# Designing a minibinder for single-stranded DNA-binding protein

The target is a bacterial single-stranded DNA-binding protein.

Target sequence: MAEGLNRVTLIGNLGADPELKYTQSGQGVLRLRLATTESFLNRANERQQRTDWHTVIVWGKRGEALNNILSKGRSICVEGRIQYRQWEDKDGNKRNSTEIVAQNIVLLGSGRGRDSSAPGDFGGGGGGGGGGGGGGSAPPTDDFGDDDIPF

Starting binder: GLAEMAEEIELVRRNLRYDEEYLAELRRRGGSRADRIMIRLVEADIREYRRNLAKIIRMYEAEAAQ

Predicted starting complex, target first:
């Protein structure tokens, strides 16, 4: 392994249903759109929120299995690494992608008595609270406009 | 094309090495039911990565010979 540490941990909610695709060699590629929301006080002491959107990739059989389980709105914990890719589309335009390649995903929510390989063992039971879905509005469509996978 | 195949080869190799290191960590850590389940899942993915790596290399070599 190369020197240094590349680890990312995210807890959030899926903003769309997963998308499963396959590479030329038949490798499964699951794409997830994950929202993380943070609250803070601005200089005027007003509570503000920031929502960031992350592209999470789950490779292989783990990805295929999760496609059958995950859906929009699901709360998950992701452990993985960040990956930067530059690629060229059919028109010759250079495209840049920043992705989180998942090593482990923990389903959050009603996990009573669940024996999981994921950090959810620490939190148990709390998944509903993260959703906050009172607004009824869809996430901004611009955040989901480009699901292109070049392979 | 050849460039896309080369990119996939690099990616699969990196994912394979990452999972091999994770597997070693899981085995060293040992013991929990969750760890034992994850070991089996990671082992299965490693086998699949190896099969797919061999496949994409053969595809690359075939394309390059044209």
């Amino acid at each position: 392994m190369a020197e240094g540490l590349n680890r990312v941990t995210l807890i959030g909610n899926l903003g769309a249903d997963p998308e499963l695709k396959y590479t030329q060699s038949g490798q499964g590629v699951l794409r997830l759109r994950l929202a993380t929301t943070e609250s803070f006080l601005n200089r005027a002491n007003e509570r503000q929120q920031r929502t960031d959107w992350h592209t999470v990739i789950v490779w292989g059989k783990r990805g295929e299995a999760l496609n059958n389980i995950l859906s929009k709105g699901r709360s998950i914990c992701v452990e993985g690494r960040i990956q930067y890719r530059q690629w060229e589309d059919k028109d010759g335009n250079k495209r840049n992608s920043t992705e989180i390649v998942a090593q482990n995903i923990v389903l959050l929510g009603s996990g009573r008595g669940r024996d999981s390989s994921a950090p959810g063992d620490f939190g148990g039971g709390g998944g509903g609270g993260g959703g906050g879905g009172g607004g009824g509005s869809a996430p901004p469509t611009d955040d989901f406009g480009d699901d292109d996978i070049p392979f | 094309g050849l460039a896309e195949m080369a990119e996939e080869i690099e990616l699969v190799r990196r994912n394979l090495r990452y999972d091999e290191e994770y597997l070693a960590e899981l085995r060293r850590r040992g013991g929990s039911r969750a760890d034992r389940i994850m070991i089996r899942l990671v082992e299965a993915d490693i086998r699949e990565y190896r099969r797919n790596l061999a496949k994409i290399i053969r595809m690359y070599e075939a394309e390059a010979a044209q």

Every structure and binding effect here is a computer prediction, not a measurement.

## Along the binder's first helix

Q: Is a binder with Leu11 to Met and Tyr18 to Trp predicted to bind more strongly?

A: Yes, it appears to. Met11 keeps leucine's contacts with target Trp59 and Phe151 and adds Gln83. Trp18 stays against target Arg81, trading Gln103 for Gln83 and Val101. Its larger ring may cover this strand surface better, though neither change is tested alone. Both enter the baseline, the best design so far.

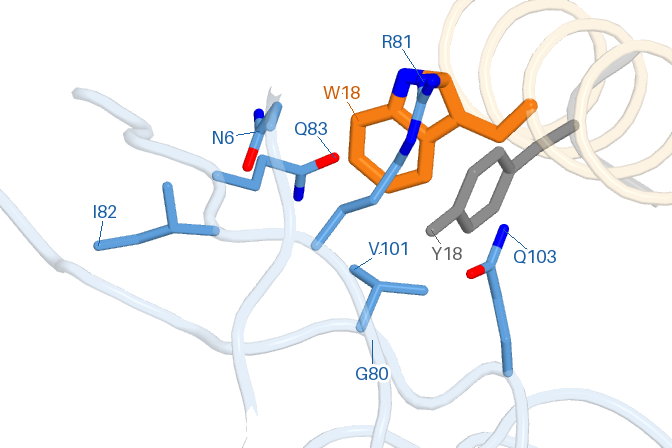
Tyr18 to Trp near target Arg81, Gln83 and Val101, with the old side chain gray, the new one orange and target residues blue. Dashes in these pictures mark polar contacts in a single prediction; the description keeps to bonds found in a majority of the models.

Q: If the baseline acquires Asn15 to Thr, Trp18 to Tyr and Ile56 to Leu, which way does binding move?

A: Sharply downward, the prediction suggests, with no reliable bound arrangement. In the baseline, Asn15 rests on target Trp59, while Ile56 only grazes target Gln24 and Ser25. Giving up Trp18's broad ring may contribute.

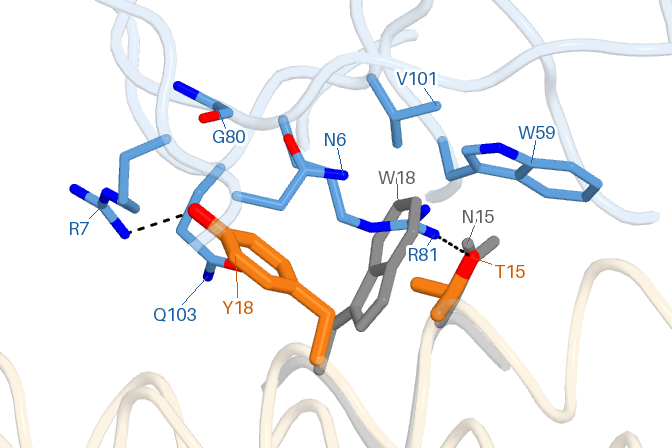
Trp18 to Tyr and Asn15 to Thr, near target Trp59, Arg81 and Val101.

Q: Would Glu21 to Lys be a step backward?

A: Yes, predicted binding worsens. Glu21 forms a salt bridge with target Arg81, whereas lysine only brushes target Glu3. Binder Arg14 and Asn15 gain contacts, but Trp18 loses target Val101. Replacing an attractive charge pair with like charges is the likely cost.

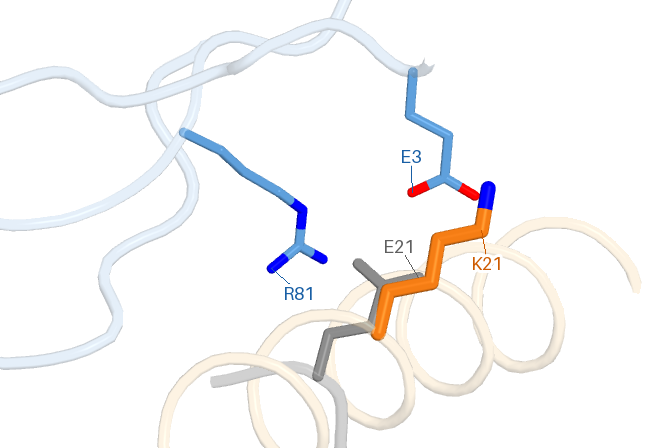
Glu21 to Lys, with target Glu3 and Arg81.

Q: Does a variant with Glu8 to Gln and Glu25 to Gln bind less well than the baseline?

A: Yes, far less well in the prediction, which cannot place it confidently. Glu8 hydrogen-bonds to the target's Thr23 to Ser25 stretch, and Glu25 pairs with target Arg7. Glutamine is similar in size but neutral, suggesting that charge matters at one or both sites.

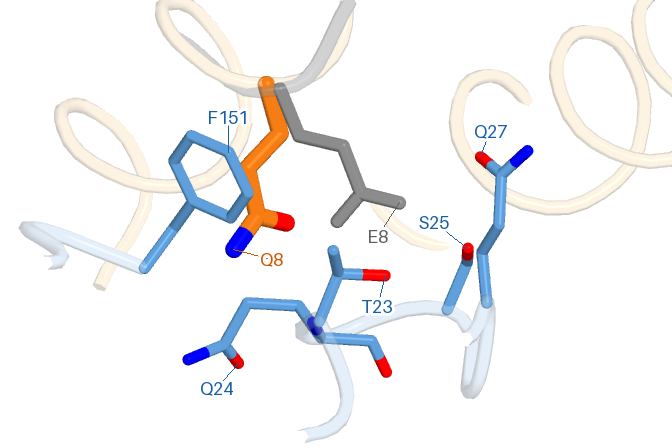
Glu8 to Gln, overlaid on the baseline pose beside target Thr23, Gln24 and Ser25.

## Both helices around target Trp59 and Lys61

Q: Suppose Arg14 to Met, Asn15 to Asp and Tyr49 to His go in together. What happens to binding?

A: Predicted binding drops steeply, leaving no dependable pose. Baseline Asn15 and Tyr49 both lie against target Trp59, while Arg14 skims target Gln83. A charge beside that tryptophan, or a smaller ring at binder position 49, could be responsible.

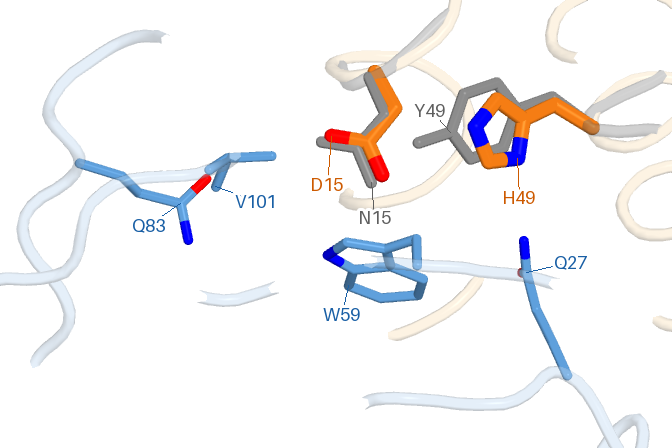
Asn15 to Asp and Tyr49 to His, overlaid on the baseline pose near target Gln27 and Trp59.

Q: Is the variant with Glu4 to Val and Glu48 to Arg predicted to bind more strongly?

A: No, it appears much weaker, and its placement is uncertain. Beforehand, Glu4 touches target Phe151 and Glu48 lies against target Lys61. Both changes make the binder more positive, which probably suits this arginine-rich site poorly.

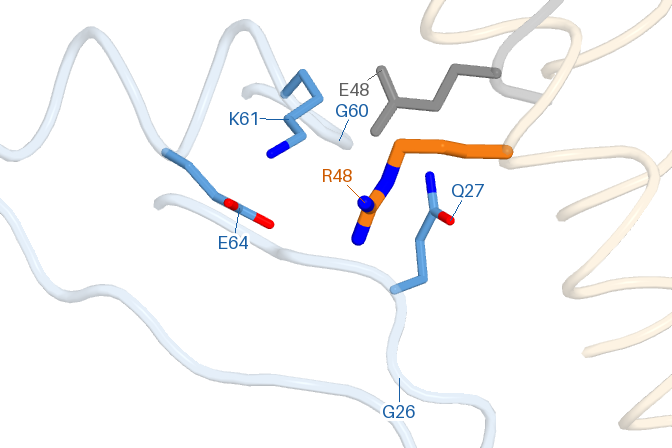
Glu48 to Arg, near target Gln27, Lys61 and Glu64.

Q: If the baseline takes on Tyr49 to Ile, where does binding go?

A: Downward, by prediction. Tyrosine lies against target Gln27 and Trp59, while isoleucine scarcely reaches Gln27. The shorter, branched side chain seems unable to span the gap that the ring fills.

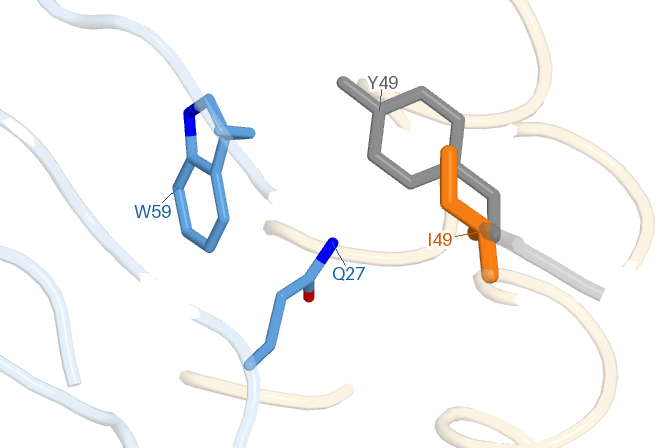
Tyr49 to Ile, with target Gln27 and Trp59.

Q: Would Glu48 to Arg alone set the binder back?

A: Yes, modelled binding worsens greatly, without a trustworthy pose. This round shows that the change does harm even with Glu4 intact. Glutamate sits against target Lys61, so a positive replacement plausibly meets repulsion.

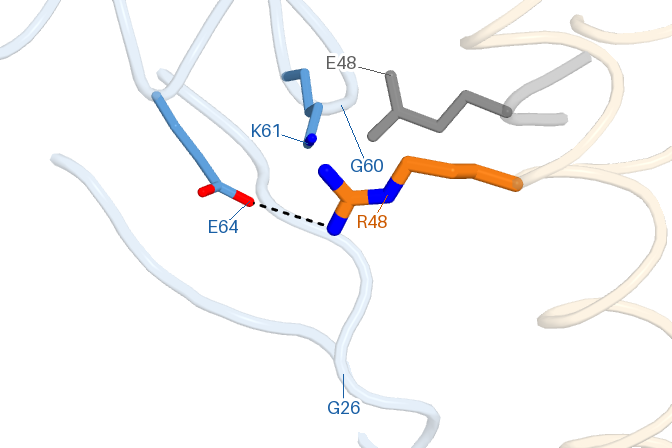
Glu48 to Arg, beside target Gly60, Lys61 and Glu64.

Q: With Glu4 to Leu, Glu8 to Arg and Asp19 to Ser, does the design bind less well?

A: Yes, it is predicted to bind far less well, and no clear complex emerges. Asp19 has no steady partner in this baseline, and Glu4 touches target Phe151. Arg8 is a natural suspect, since its side chain cannot accept the hydrogen bonds that glutamate takes from the target backbone at Gln24 and Ser25.

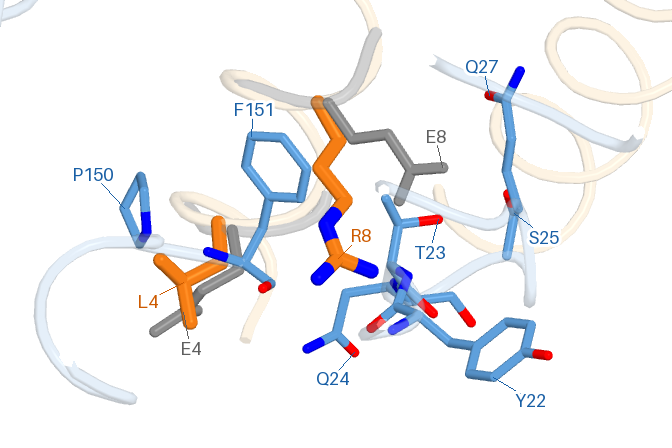
Glu8 to Arg and Glu4 to Leu, overlaid on the baseline pose near target Thr23, Ser25 and Phe151.

Q: What happens to binding with Met11 to Leu and Glu48 to Lys?

A: Computed binding decreases. Leu11 keeps target Trp59 and Phe151 but loses Gln83, while binder Trp18 gains a backbone hydrogen bond with target Gln103. Lys48 still lies against target Lys61, so like charges may again be the problem.

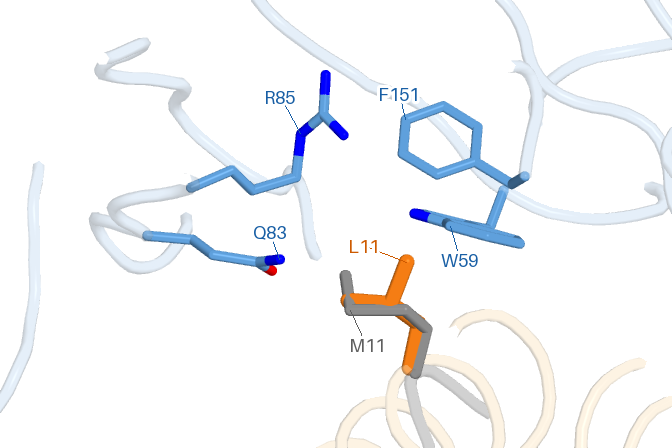
Met11 to Leu, among target Trp59, Gln83, Arg85 and Phe151.

Q: Is the Val12 to Met variant predicted to bind more strongly?

A: Yes, it appears stronger, and Met12 joins the baseline. Valine grazes target Gln27, and the longer methionine brushes Ser25 too. Binder Asn52 also gains a hydrogen bond to target Gln27. These modest differences only partly explain the gain.

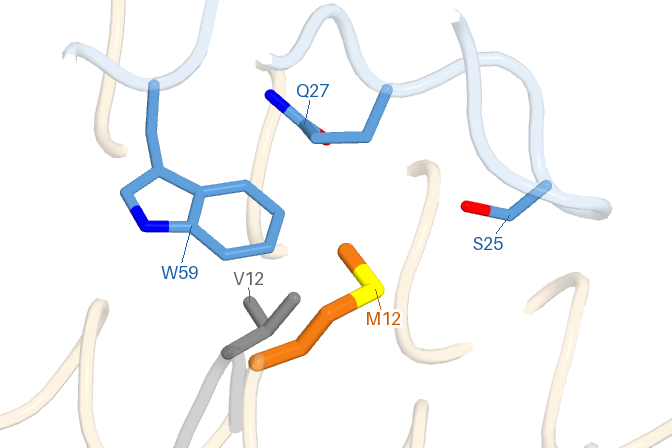
Val12 to Met, near target Ser25, Gln27 and Trp59.

Q: If the baseline acquires Asp45 to Gln, which direction does binding move?

A: Far downward, most likely, as the prediction finds no convincing pose. Asp45 hydrogen-bonds to the backbone of target Lys61 and forms a salt bridge with target Arg62. Longer and uncharged, glutamine probably cannot do both jobs.

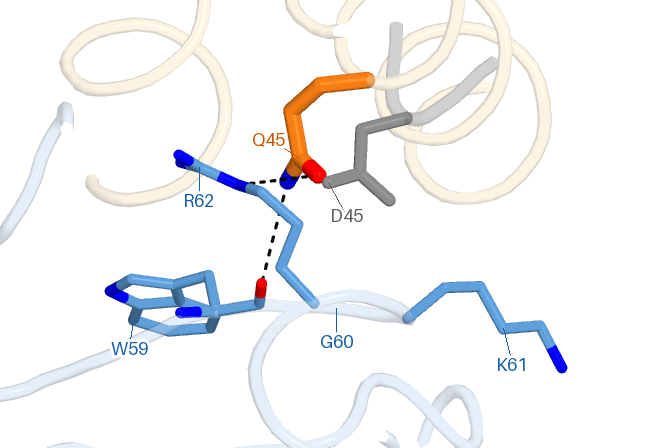
Asp45 to Gln, beside target Gly60, Lys61 and Arg62.

## The target's strands and neighbouring loops

Q: Would Met11 to Leu, Trp18 to Tyr and Leu41 to Gly be a step backward?

A: Yes, a large one in predicted binding. Position 11 loses target Trp59, Gln83 and Phe151, keeping Arg85 and picking up Pro150. Tyr18 retains only target Arg81. Binder Arg14 gains target Gln83, but Asp45 loses its bond to the target backbone. Position 41 has no steady contact either way, although glycine may loosen its helix.

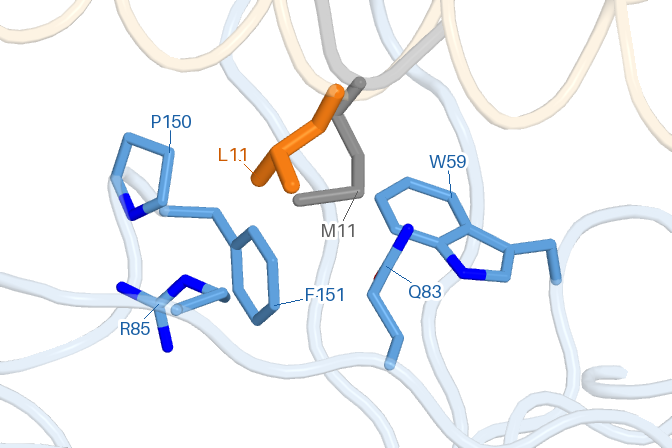
Met11 to Leu, with target Trp59, Arg85, Pro150 and Phe151.

Q: Does a variant with Met11 to Ile and Asn15 to His bind less well than the baseline?

A: Yes, less well, according to the prediction. Ile11 holds target Trp59 and Phe151 but loses Gln83 and Arg85. His15 adds hydrogen bonds to target Trp59 and Gln83 and reaches Val101. Those extra contacts may not repay the lost packing, or the ring may crowd the site.

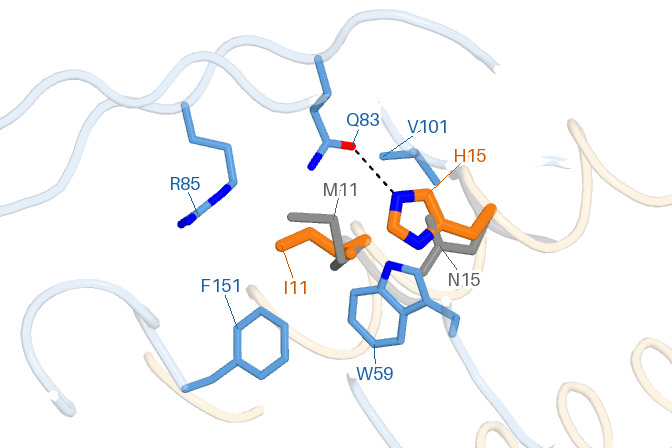
Met11 to Ile and Asn15 to His, near target Trp59, Gln83 and Val101.

Q: Suppose the changes are Glu7 to Ala, Glu8 to Asn and Glu25 to Met. What happens to binding?

A: It is expected to fall heavily, and the binder has no assured position. Glu7 only skims the target's tail, so the likelier costs are disturbing Glu8's hydrogen bonds and removing Glu25's salt bridge to target Arg7.

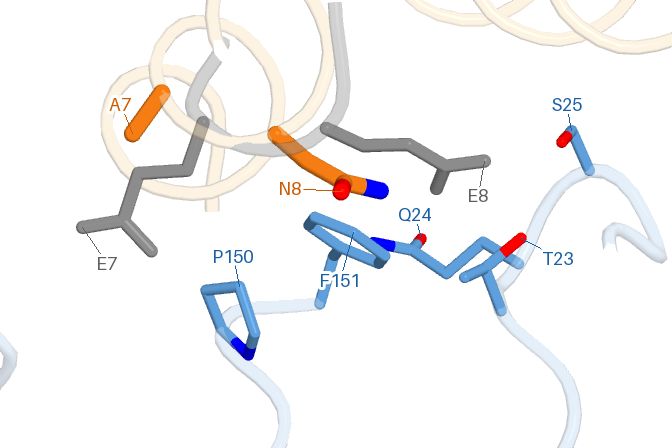
Glu8 to Asn and Glu7 to Ala, overlaid on the baseline pose near target Thr23, Ser25 and Phe151.

Q: Is a variant with Glu7 to Asp, Met11 to Leu and Asn15 to Ala predicted to bind more strongly?

A: Yes, it appears much stronger, and all three changes enter the baseline. Asp7 gives up a faint touch on the target's tail. Leu11 keeps target Trp59, Arg85 and Phe151 but drops Gln83, and Ala15 stays against target Trp59.

Elsewhere, binder Met12 now reaches target Trp59, Arg14 settles on target Gln83, and Tyr49 hydrogen-bonds to target Arg62, while Glu8 leaves target Phe151 and Glu48 leaves target Lys61. Small, helix-friendly alanine may let its neighbours fit more closely, but this round cannot assign the credit.

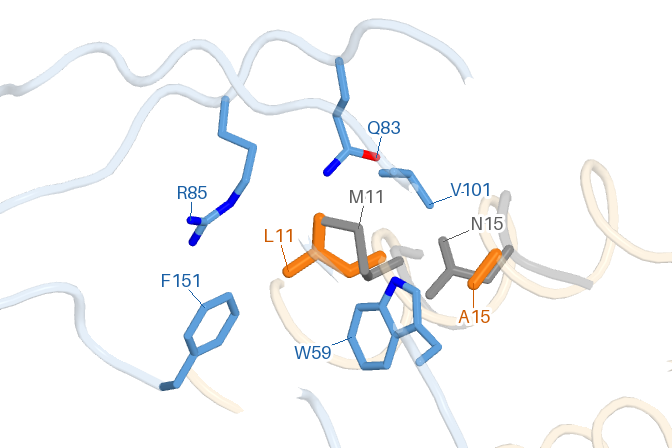
Met11 to Leu and Asn15 to Ala, near target Trp59, Arg85 and Phe151.

Q: If this baseline acquires Leu11 to Tyr and Glu21 to Tyr, which way does binding move?

A: Steeply downward in the prediction, with no credible pose. Tyrosine may be too bulky for leucine's place among target Trp59, Arg85 and Phe151, and it cannot replace Glu21's salt bridge to target Arg81.

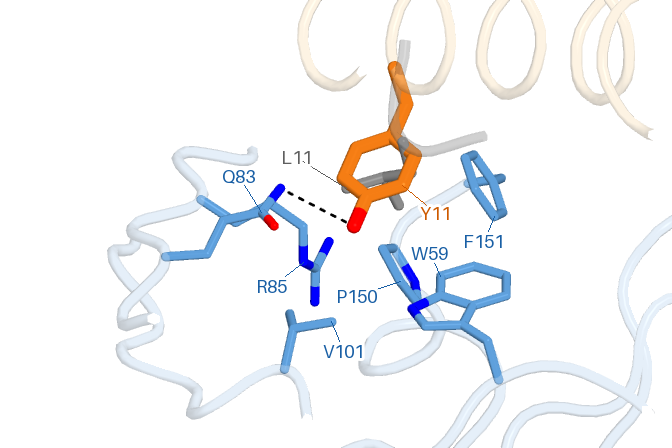
Leu11 to Tyr, among target Trp59, Arg85 and Phe151.

Q: Would Glu4 to Lys and Asp19 to Asn be a setback?

A: Yes, predicted binding worsens greatly, and the binder shifts. Position 4 loses a light touch on target Gln24. Asp19 pairs with target Arg62 in this baseline, whereas Asn19 merely grazes target Val106 and Leu107. Binder Leu41 and Asp45 also lose contacts along target Gly60 to Arg62. Asp19's charge may help hold that alignment.

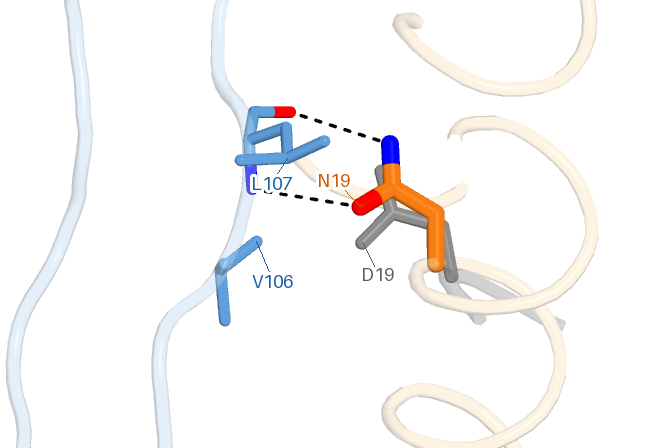
Asp19 to Asn near target Val106 and Leu107, with the old binder overlaid on the new pose.

Q: Does a variant with Met5 to Leu and Trp18 to Thr bind less well?

A: Yes, far less well by prediction, and its position is unresolved. Met5 hardly meets target Gln24, so the likelier cause is that little threonine cannot cover target Arg81, Gln83 and Val101 as tryptophan does.

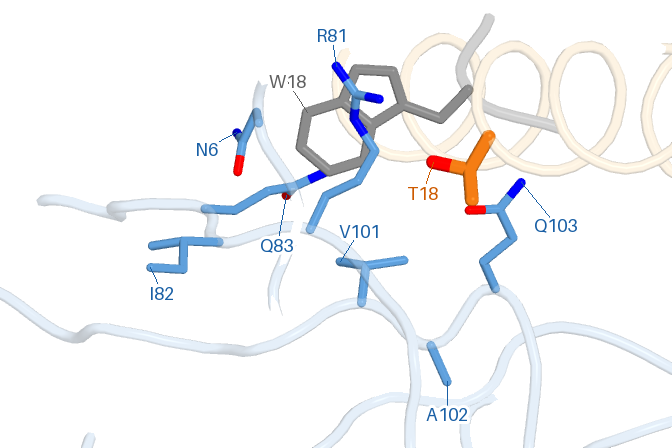
Trp18 to Thr, near target Arg81, Gln83 and Val101.

## The whole interface

The best design carries Glu7 to Asp, Val12 to Met, Asn15 to Ala and Tyr18 to Trp, with position 11 back at leucine. It is predicted to bind far better than the start, through a confidently modelled interface.

Final binder: GLAEMADEIELMRRALRWDEEYLAELRRRGGSRADRIMIRLVEADIREYRRNLAKIIRMYEAEAAQ

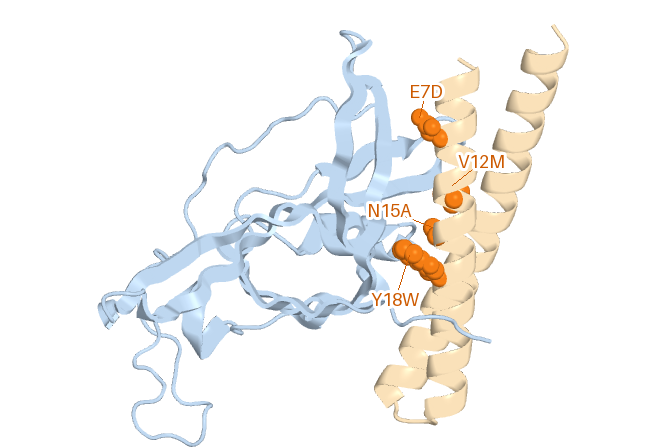
The final complex, with the target pale blue, the binder pale orange and side chains that differ from the start as orange spheres.

The predictions favor a largely nonpolar cluster around target Trp59: leucine or methionine at binder position 11, methionine at 12, a small alanine at 15 and tyrosine at 49. Nearby, they favor a broad tryptophan at 18 across target Arg81, Gln83 and Val101. Of these positions, only 12 and 49 are tested alone, so the other preferences are less certain.

Around that cluster, they favor acidic side chains. Binder Asp19 and Asp45 pair with target Arg62, Glu21 with target Arg81, and Glu25 with target Arg7, while Glu8 hydrogen-bonds along target Thr23 to Ser25.

The predictions argue against neutralizing or reversing those charges, most directly at binder positions 21 and 45, and against a positive residue at 48. They also disfavor isoleucine at 49 and, on evidence from combined changes, a bulky ring at 11 or a smaller side chain at 18.